Client: The target is a phosphoesterase from Lactobacillaceae, with the sequence MKIVVVSDSHGDRAIIQELVNKYAGQVDAIFHCGDSELPADDPLVSQLRIVQGNMDFAEFPDHLVQEISGKRILLTHGHHQNVNGGMLNLELYARSLSADIVLFGHTHQLGAVFDDQMLFVNPGSIAYPRGQYAGLGGTYAIISMDQRNYTVQYYNRQFEPVANLELRFPF

The starting nanobody, numbered sequentially, is QVQLVESGGGLVQPGGSLRLSCAASRSLFSGYGVGWYRQAPGKERESVASHYSTGRINYADSVKGRFTISRDNAKNTVYLQMNSLKPEDTAVYYCTTIDEERDERSWGQGTQVTVSS

Predicted structure:
């Protein structure tokens, strides 16, 4: 399994087009965690697994559940789970859907946590990063899986891996 | 939440024009996205136009070149200028706002637009 995860692009259509150009046909899916600010009829939307964020006027789904390589992947923006106030509501929501992997955004803060057999990944904002890693500029993530591990690698807007942001989680 | 009241709807002949207005109960300065949706009988609601606080504007392909969204922040009012109207534009039109800081969405009650001979 190999998936691209991007979020909170806030109208930067050009960077999303570049991601699709680079990765379409090379990965199992490209996920956008919301706040794309794309119109619903934009041709880019058909190349993405995309959900509605709080800033989206387009009526994308509030969440998606996809099965890839035997893993249930929950895609949600996180605003309905109040992720700015902590992770509890998102964790409860994800467990109610039997998710193995949870992709979310909203906070613009990159991070990955593996807890009780559930992987949570925020790719950060590719447009307006916040928090500890904001100085890196915008980011996205690639999640890969082998027989025993998840690997989460963060990338910058130049499509280069960010040193020291490769995270491995045995499962 | 923001209260929104639409006006300016009505009956118009094909090729005609209407200007919809949406009055907001509080300031729409920085931090508010505004938009217009429509829902025709038996159809799902669709976004027609949106105008972010940054100045970025989106239109549905079906209305590009015919409709113009604008905002007057001093009057707390959002407009939709609808030109070259077609029978397919017949719908209830809703004003909506997003409070970009508080992540809150507000909806008006809608105004009917009917395009018919």
């Amino acid at each position: 399994m190999k998936i691209v995860v991007v979020s909170d692009s806030h109208g930067d259509r050009a960077i999303i087009q570049e991601l699709v150009n680079k990765y379409a046909g090379q990965v199992d899916a490209i996920f956008h965690c919301g706040d794309s600010e794309l119109p619903a009829d934009d041709p880019l939307v058909s190349q993405l697994r995309i959900v509605q964020g709080n800033m989206d006027f387009a009526e994308f789904p509030d969440h998606l559940v996809q099965e890839i390589s035997g893993k249930r992947i929950l895609l949600t923006h996180g605003h309905h789970q109040n992720v700015n106030g902590g992770m509890l509501n998102l964790e409860l929501y994800a467990r109610s859907l039997s998710a193995d992997i949870v992709l979310f955004g909203h906070t613009h803060q990159l991070g990955a946590v593996f807890d009780d057999q559930m992987l949570f990944v925020n790719p950060g904002s590719i447009a307006y990063p916040r928090g500890q890693y904001a100085g890196l500029g915008g980011t996205y993530a690639i999640i890969s899986m082998d027989q025993r591990n998840y690997t989460v690698q963060y990338y910058n807007r130049q499509f280069e891996p960010v040193a020291n942001l490769e995270l491995r989680f045995p499962f | 939440q923001v209260q929104l009241v639409e006006s300016g709807g009505g009956l118009v002949q094909p090729g005609g024009s209407l200007r919809l207005s949406c009055a907001a109960s509080r300031s729409l300065f920085s931090g508010y996205g505004v938009g217009w949706y429509r829902q025709a009988p038996g159809k799902e609601r669709e976004s027609v136009a949106s105008h972010y606080s940054t100045g970025r504007i989106n239109y549905a392909d079906s209305v590009k070149g015919r409709f113009t969204i604008s905002r007057d922040n001093a009057k707390n009012t959002v407009y939709l200028q609808m030109n070259s109207l077609k029978p397919e534009d017949t719908a209830v039109y809703y004003c909506t706002t997003i409070d970009e800081e508080r992540d809150e969405r507000s909806w008006g009650q809608g105004t009917q637009v009917t395009v018919s001979s």

Consultant: All structures and outcomes here are computed, with each mutation's effect inferred from a prediction of the complex rather than measured.

Client: What happens when the nanobody's CDR3 takes aspartate 103 to glutamate and arginine 105 to lysine?

Consultant: The mutant is predicted to improve binding and becomes the template, the design that carries forward. Asp103 hydrogen-bonded to the target's Asn54 and His106; the longer Glu103 keeps the His106 bond and packs against both. Arg105 bonded to the backbone of target Asp56 and rested on Phe57, whereas Lys105 only grazes the target. With several contacts lost, the gain has no obvious explanation.

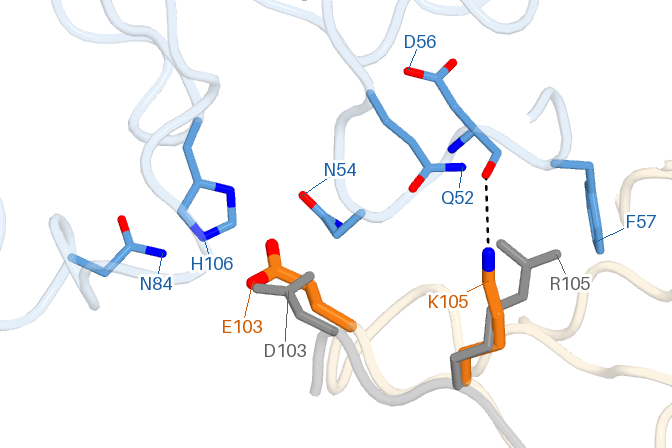
Aspartate 103 to glutamate and arginine 105 to lysine near target Asn54, Asp56 and His106, with old side chains gray, new ones orange and the target blue. Here and below, any dashes link polar atoms that lie close in one sampled model; the text follows the consensus of the predictions, so the two can differ.

Client: And glycine 33 to valine with valine 34 to isoleucine, in CDR1?

Consultant: These are predicted to be beneficial, and both join the template. Gly33 hardly reached the target's Phe57, but Val33 packs against it, while position 34 stays marginal. Covering the aromatic ring with a nonpolar side chain plausibly helps, even though the nanobody's Tyr52 loses its contacts with target Met55.

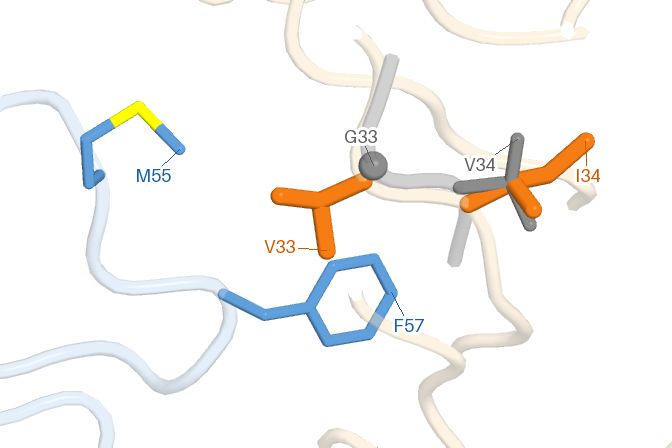
Glycine 33 to valine and valine 34 to isoleucine, with target Met55 and Phe57.

Client: What about glycine 35 to lysine in CDR1 and serine 50 to threonine in CDR2?

Consultant: They are predicted to impair binding severely, so the template stands. Gly35 lay at the edge of target Phe57, and Ser50 packed on it. The mutant docks differently: Lys35 forms a salt bridge with target Glu37 and a hydrogen bond to the His10 backbone, which Thr50 just brushes. The added bulk may leave Phe57 too little room.

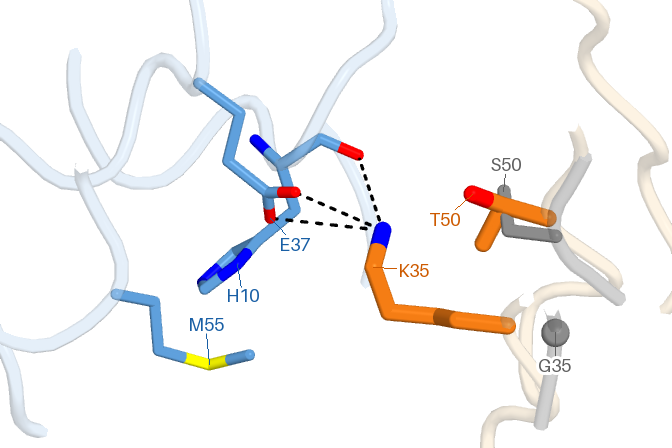
Glycine 35 to lysine and serine 50 to threonine near target His10 and Glu37, with the old binder laid onto the new pose.

Client: How do tyrosine 52 to arginine and arginine 56 to serine fare, both in CDR2?

Consultant: This pair is predicted to be strongly deleterious, leaving no reliable pose. Tyr52 packed against target Glu37 and Phe57 and bonded to the Phe57 backbone, while Arg56 made a salt bridge with Glu37. Moving the positive charge to position 52 apparently cannot replace that arrangement.

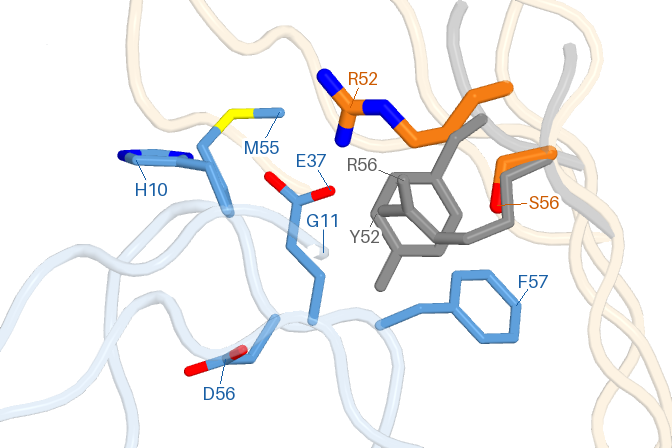
Tyrosine 52 to arginine and arginine 56 to serine, laid onto the earlier pose near target Glu37 and Phe57.

Client: Suppose we combine phenylalanine 29 to glycine, arginine 56 to threonine and threonine 96 to lysine?

Consultant: Binding is predicted to improve, and all three enter the template. In CDR2, Thr56 replaces the salt bridge to target Glu37 with a hydrogen bond, and the nanobody's Thr54 now bonds to and packs on Glu37 too. Short hydroxyl side chains seem to suit that carboxylate. In CDR3, Lys96 packs on target Phe57 as threonine did, and position 29 in CDR1 has no consistent contact either way. No single mutation can be credited.

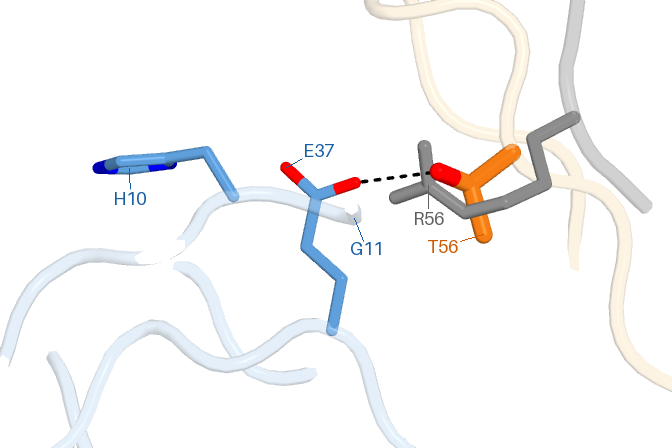
Arginine 56 to threonine, with target His10, Gly11 and Glu37.

Client: What of tyrosine 32 to tryptophan with glycine 35 to glutamate, in CDR1?

Consultant: The predicted effect is highly deleterious, with no dependable docking. Tyr32 only skimmed target Met55, and Gly35 skimmed Phe57. Mutants with either charge at 35 have now fared badly, suggesting that space matters there, though each carried another mutation.

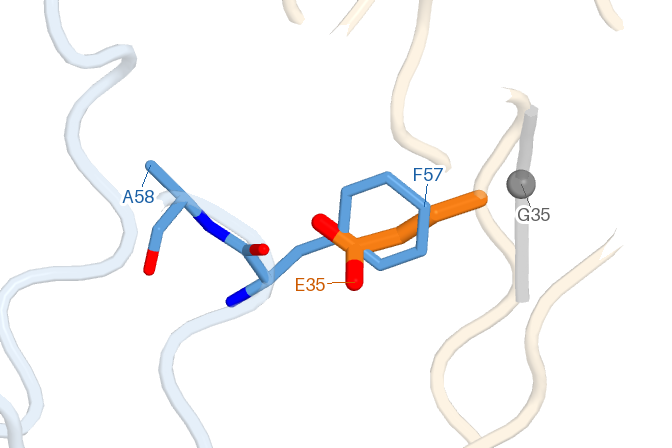
Glycine 35 to glutamate, laid onto the earlier pose beside target Phe57 and Ala58.

Client: And glycine 31 to proline, tyrosine 32 to isoleucine and glutamate 100 to glutamine?

Consultant: Together they are predicted to impair binding, and are not kept. The two CDR1 positions still graze target Met55, and Gln100 in CDR3 packs on it as glutamate did. The contacts do not account for the decline.

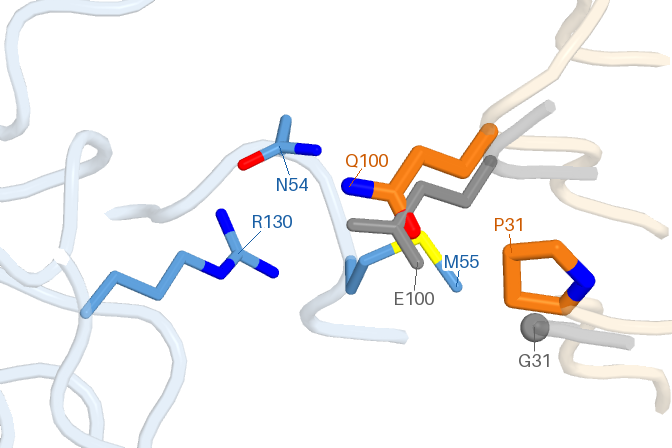
Glutamate 100 to glutamine and glycine 31 to proline, with target Asn54, Met55 and Arg130.

Client: What does tyrosine 52 to histidine do alongside lysine 105 to glutamine?

Consultant: That mutant is predicted to be neutral, so the template stays. His52 still packs on target Glu37 but gives up tyrosine's contacts with Phe57, while the nanobody's Val33 gains contact with target Met55, perhaps compensating. Gln105 loses lysine's faint touch on target Asn54. A smaller polar ring at 52 appears tolerable in this combination.

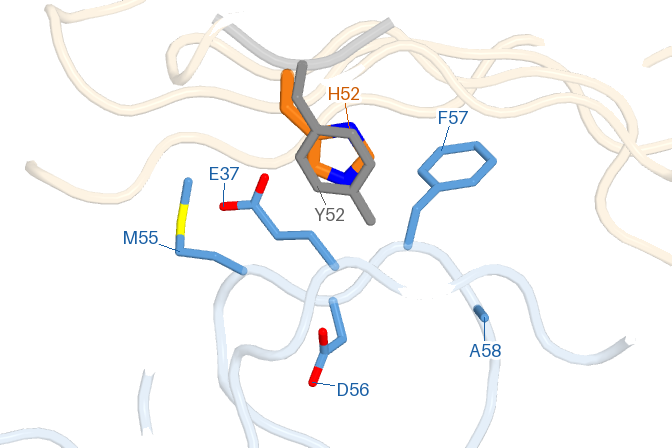
Tyrosine 52 to histidine, with target Glu37, Met55 and Phe57.

Client: How about glycine 31 to tryptophan with tyrosine 52 to lysine?

Consultant: They are predicted to impair binding sharply. Trp31 makes little more contact with target Met55 than glycine did. Lys52 gains a salt bridge to target Glu37 but lets go of Phe57, and the nanobody's Thr54 and Thr56 both lose their bonds to Glu37. The new charge pair may displace a better network.

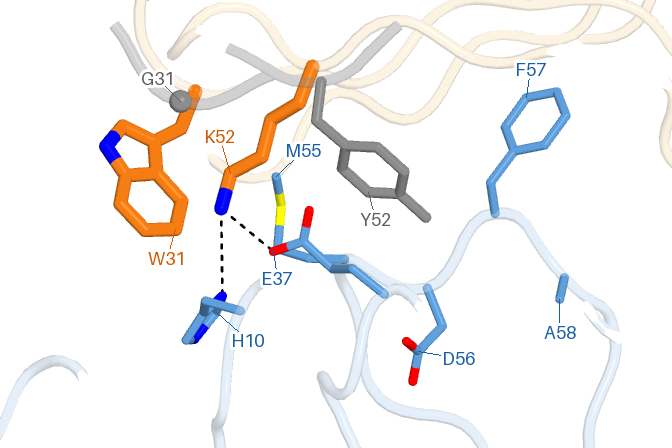
Tyrosine 52 to lysine and glycine 31 to tryptophan, with target Glu37, Met55 and Phe57.

Client: What follows from isoleucine 34 to arginine in CDR1 and isoleucine 98 to histidine in CDR3?

Consultant: A strongly deleterious effect is predicted, and the pose becomes uncertain. Ile98 packed on target Met55, a good nonpolar match that histidine may not reproduce. Ile34 scarcely met target Phe57, but this position usually points into a nanobody's core, where arginine could disturb the fold.

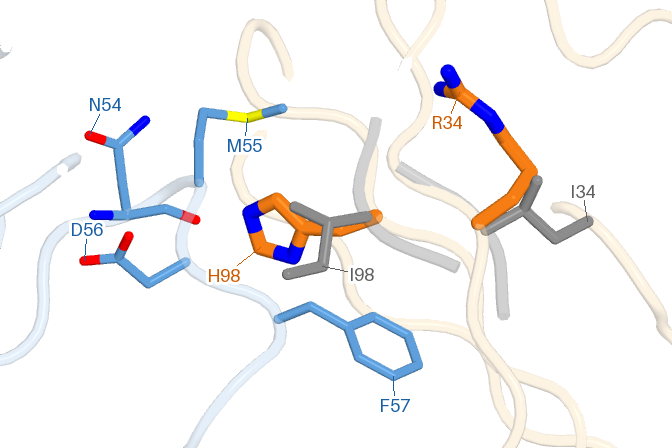
Isoleucine 98 to histidine and isoleucine 34 to arginine, laid onto the earlier pose near target Met55 and Phe57.

Client: And serine 50 to threonine with lysine 105 to arginine?

Consultant: These are predicted to be very deleterious, and no convincing complex emerges. Ser50 packed on target Phe57, while Lys105 only brushed Asn54. Since the starting design accommodated Arg105, suspicion falls on Thr50, whose extra methyl group may crowd the ring.

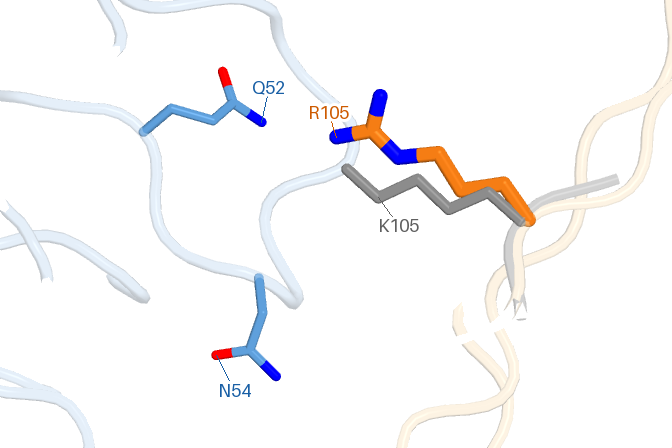
Lysine 105 to arginine, laid onto the earlier pose beside target Gln52 and Asn54.

Client: What about tyrosine 52 to phenylalanine plus lysine 96 to asparagine?

Consultant: Predicted binding is greatly impaired, with no trustworthy pose. Phe52 lacks the hydroxyl that can bond to the backbone of target Phe57, and Asn96 lacks the long chain that lay against its ring. The histidine mutant managed without that bond, so its loss is unlikely to be the whole story.

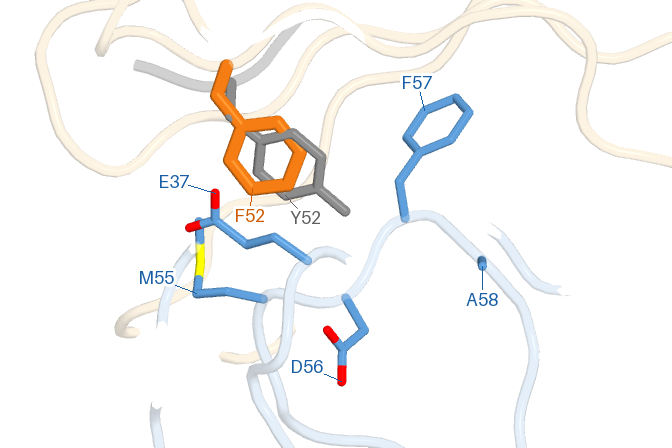
Tyrosine 52 to phenylalanine, laid onto the earlier pose near target Glu37 and Phe57.

Client: And tyrosine 52 to histidine with glutamate 100 to methionine?

Consultant: This combination is predicted to be markedly deleterious. His52 keeps contact with target Glu37 and exchanges Phe57 for a bond to the Met55 backbone. Met100 packs on target Asn54 as well as Met55, but the nanobody's Ile98 loses its hold on Met55. Because His52 was tolerated earlier, replacing Glu100 is the likelier cause, though that mutant also differed at 105.

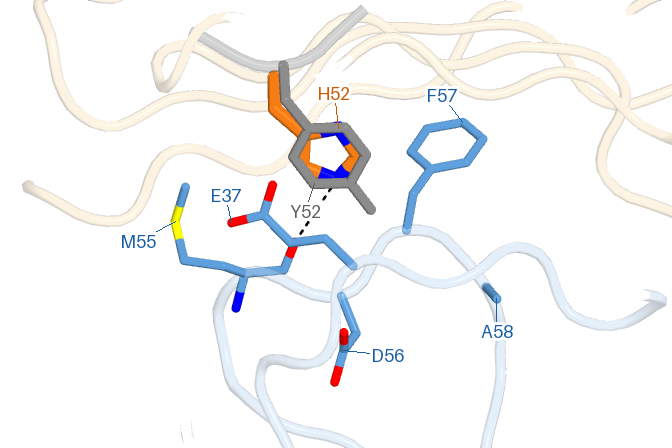
Tyrosine 52 to histidine, with target Glu37, Met55 and Phe57.

Client: How do threonine 56 to aspartate and lysine 105 to leucine fare?

Consultant: They are predicted to impair binding badly, and docking is unresolved. Thr56 hydrogen-bonded to target Glu37, which aspartate would probably repel. Lys105 had only a fleeting contact with target Asn54, so leucine's part is unclear.

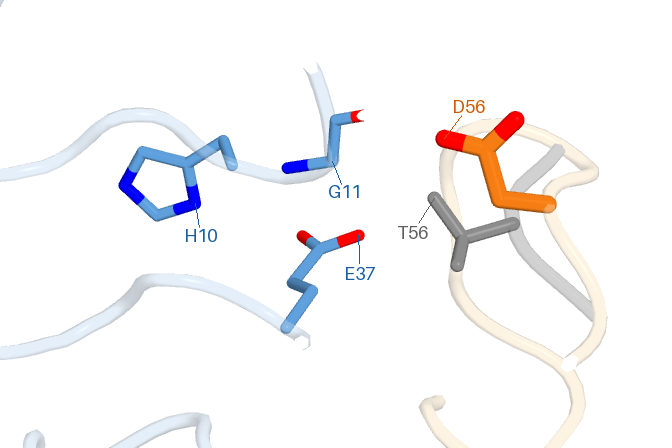
Threonine 56 to aspartate, laid onto the earlier pose near target His10, Gly11 and Glu37.

Client: What about valine 33 to threonine, serine 50 to alanine and isoleucine 98 to proline?

Consultant: The trio is predicted to be severely deleterious, without a credible pose. Val33 and Ser50 packed on target Phe57, and Ile98 on Met55. Threonine adds polarity beside the ring, alanine removes a hydroxyl, and proline constrains CDR3; any could contribute.

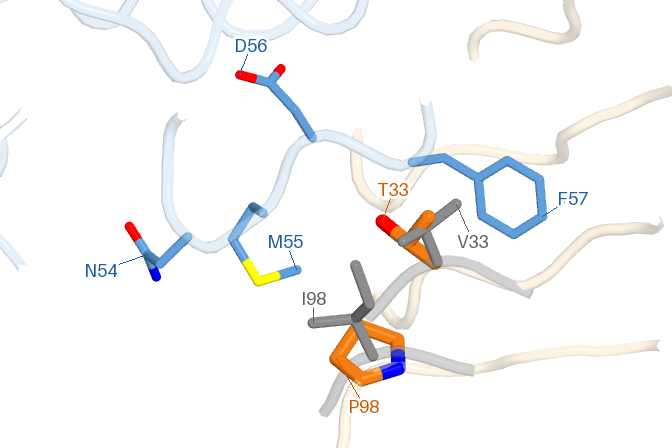
Isoleucine 98 to proline and valine 33 to threonine, laid onto the earlier pose near target Met55 and Phe57.

Client: Which design comes out best overall?

Consultant: The template carrying Gly29, Val33, Ile34, Thr56, Lys96, Glu103 and Lys105 is predicted to bind far better than the start, with a confidently modelled interface. Its sequence is QVQLVESGGGLVQPGGSLRLSCAASRSLGSGYVIGWYRQAPGKERESVASHYSTGTINYADSVKGRFTISRDNAKNTVYLQMNSLKPEDTAVYYCKTIDEEREEKSWGQGTQVTVSS

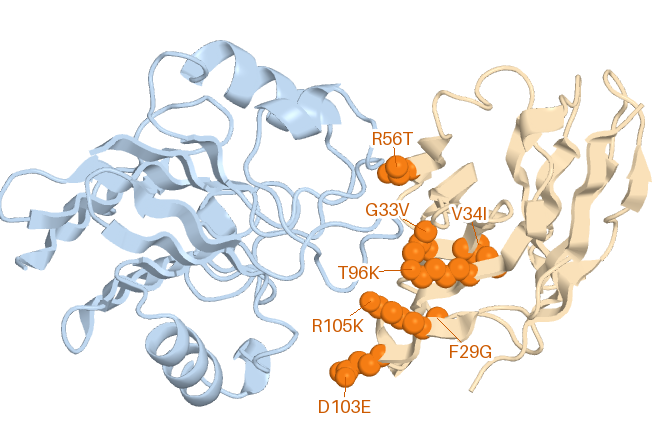
The final complex, target pale blue and binder pale orange, with side chains that differ from the start as orange spheres.

Client: What does this target want from a binder?

Consultant: The predictions favor enclosing the target's Phe57 with the nanobody's aromatic Tyr37 and Tyr52, nonpolar Val33, long Lys96 and small Ser47 and Ser50. Both tyrosines also bond to its backbone. For the target's Glu37, they favor hydrogen-bond donors: the binder's Thr54 and Thr56, plus Asn58 for the backbone. The binder's Ile98 and Glu100 cover target Met55, and framework Arg45 pairs with target Glu59.

Most mutations came in groups, so single-position lessons remain inferences. The predictions argue against bulk at binder positions 35 and 50, positive charge at 34 or 52, an acid at 56, and replacing Ile98 or Glu100. They favor close packing and neutral hydrogen bonds over extra salt bridges to the target's Glu37.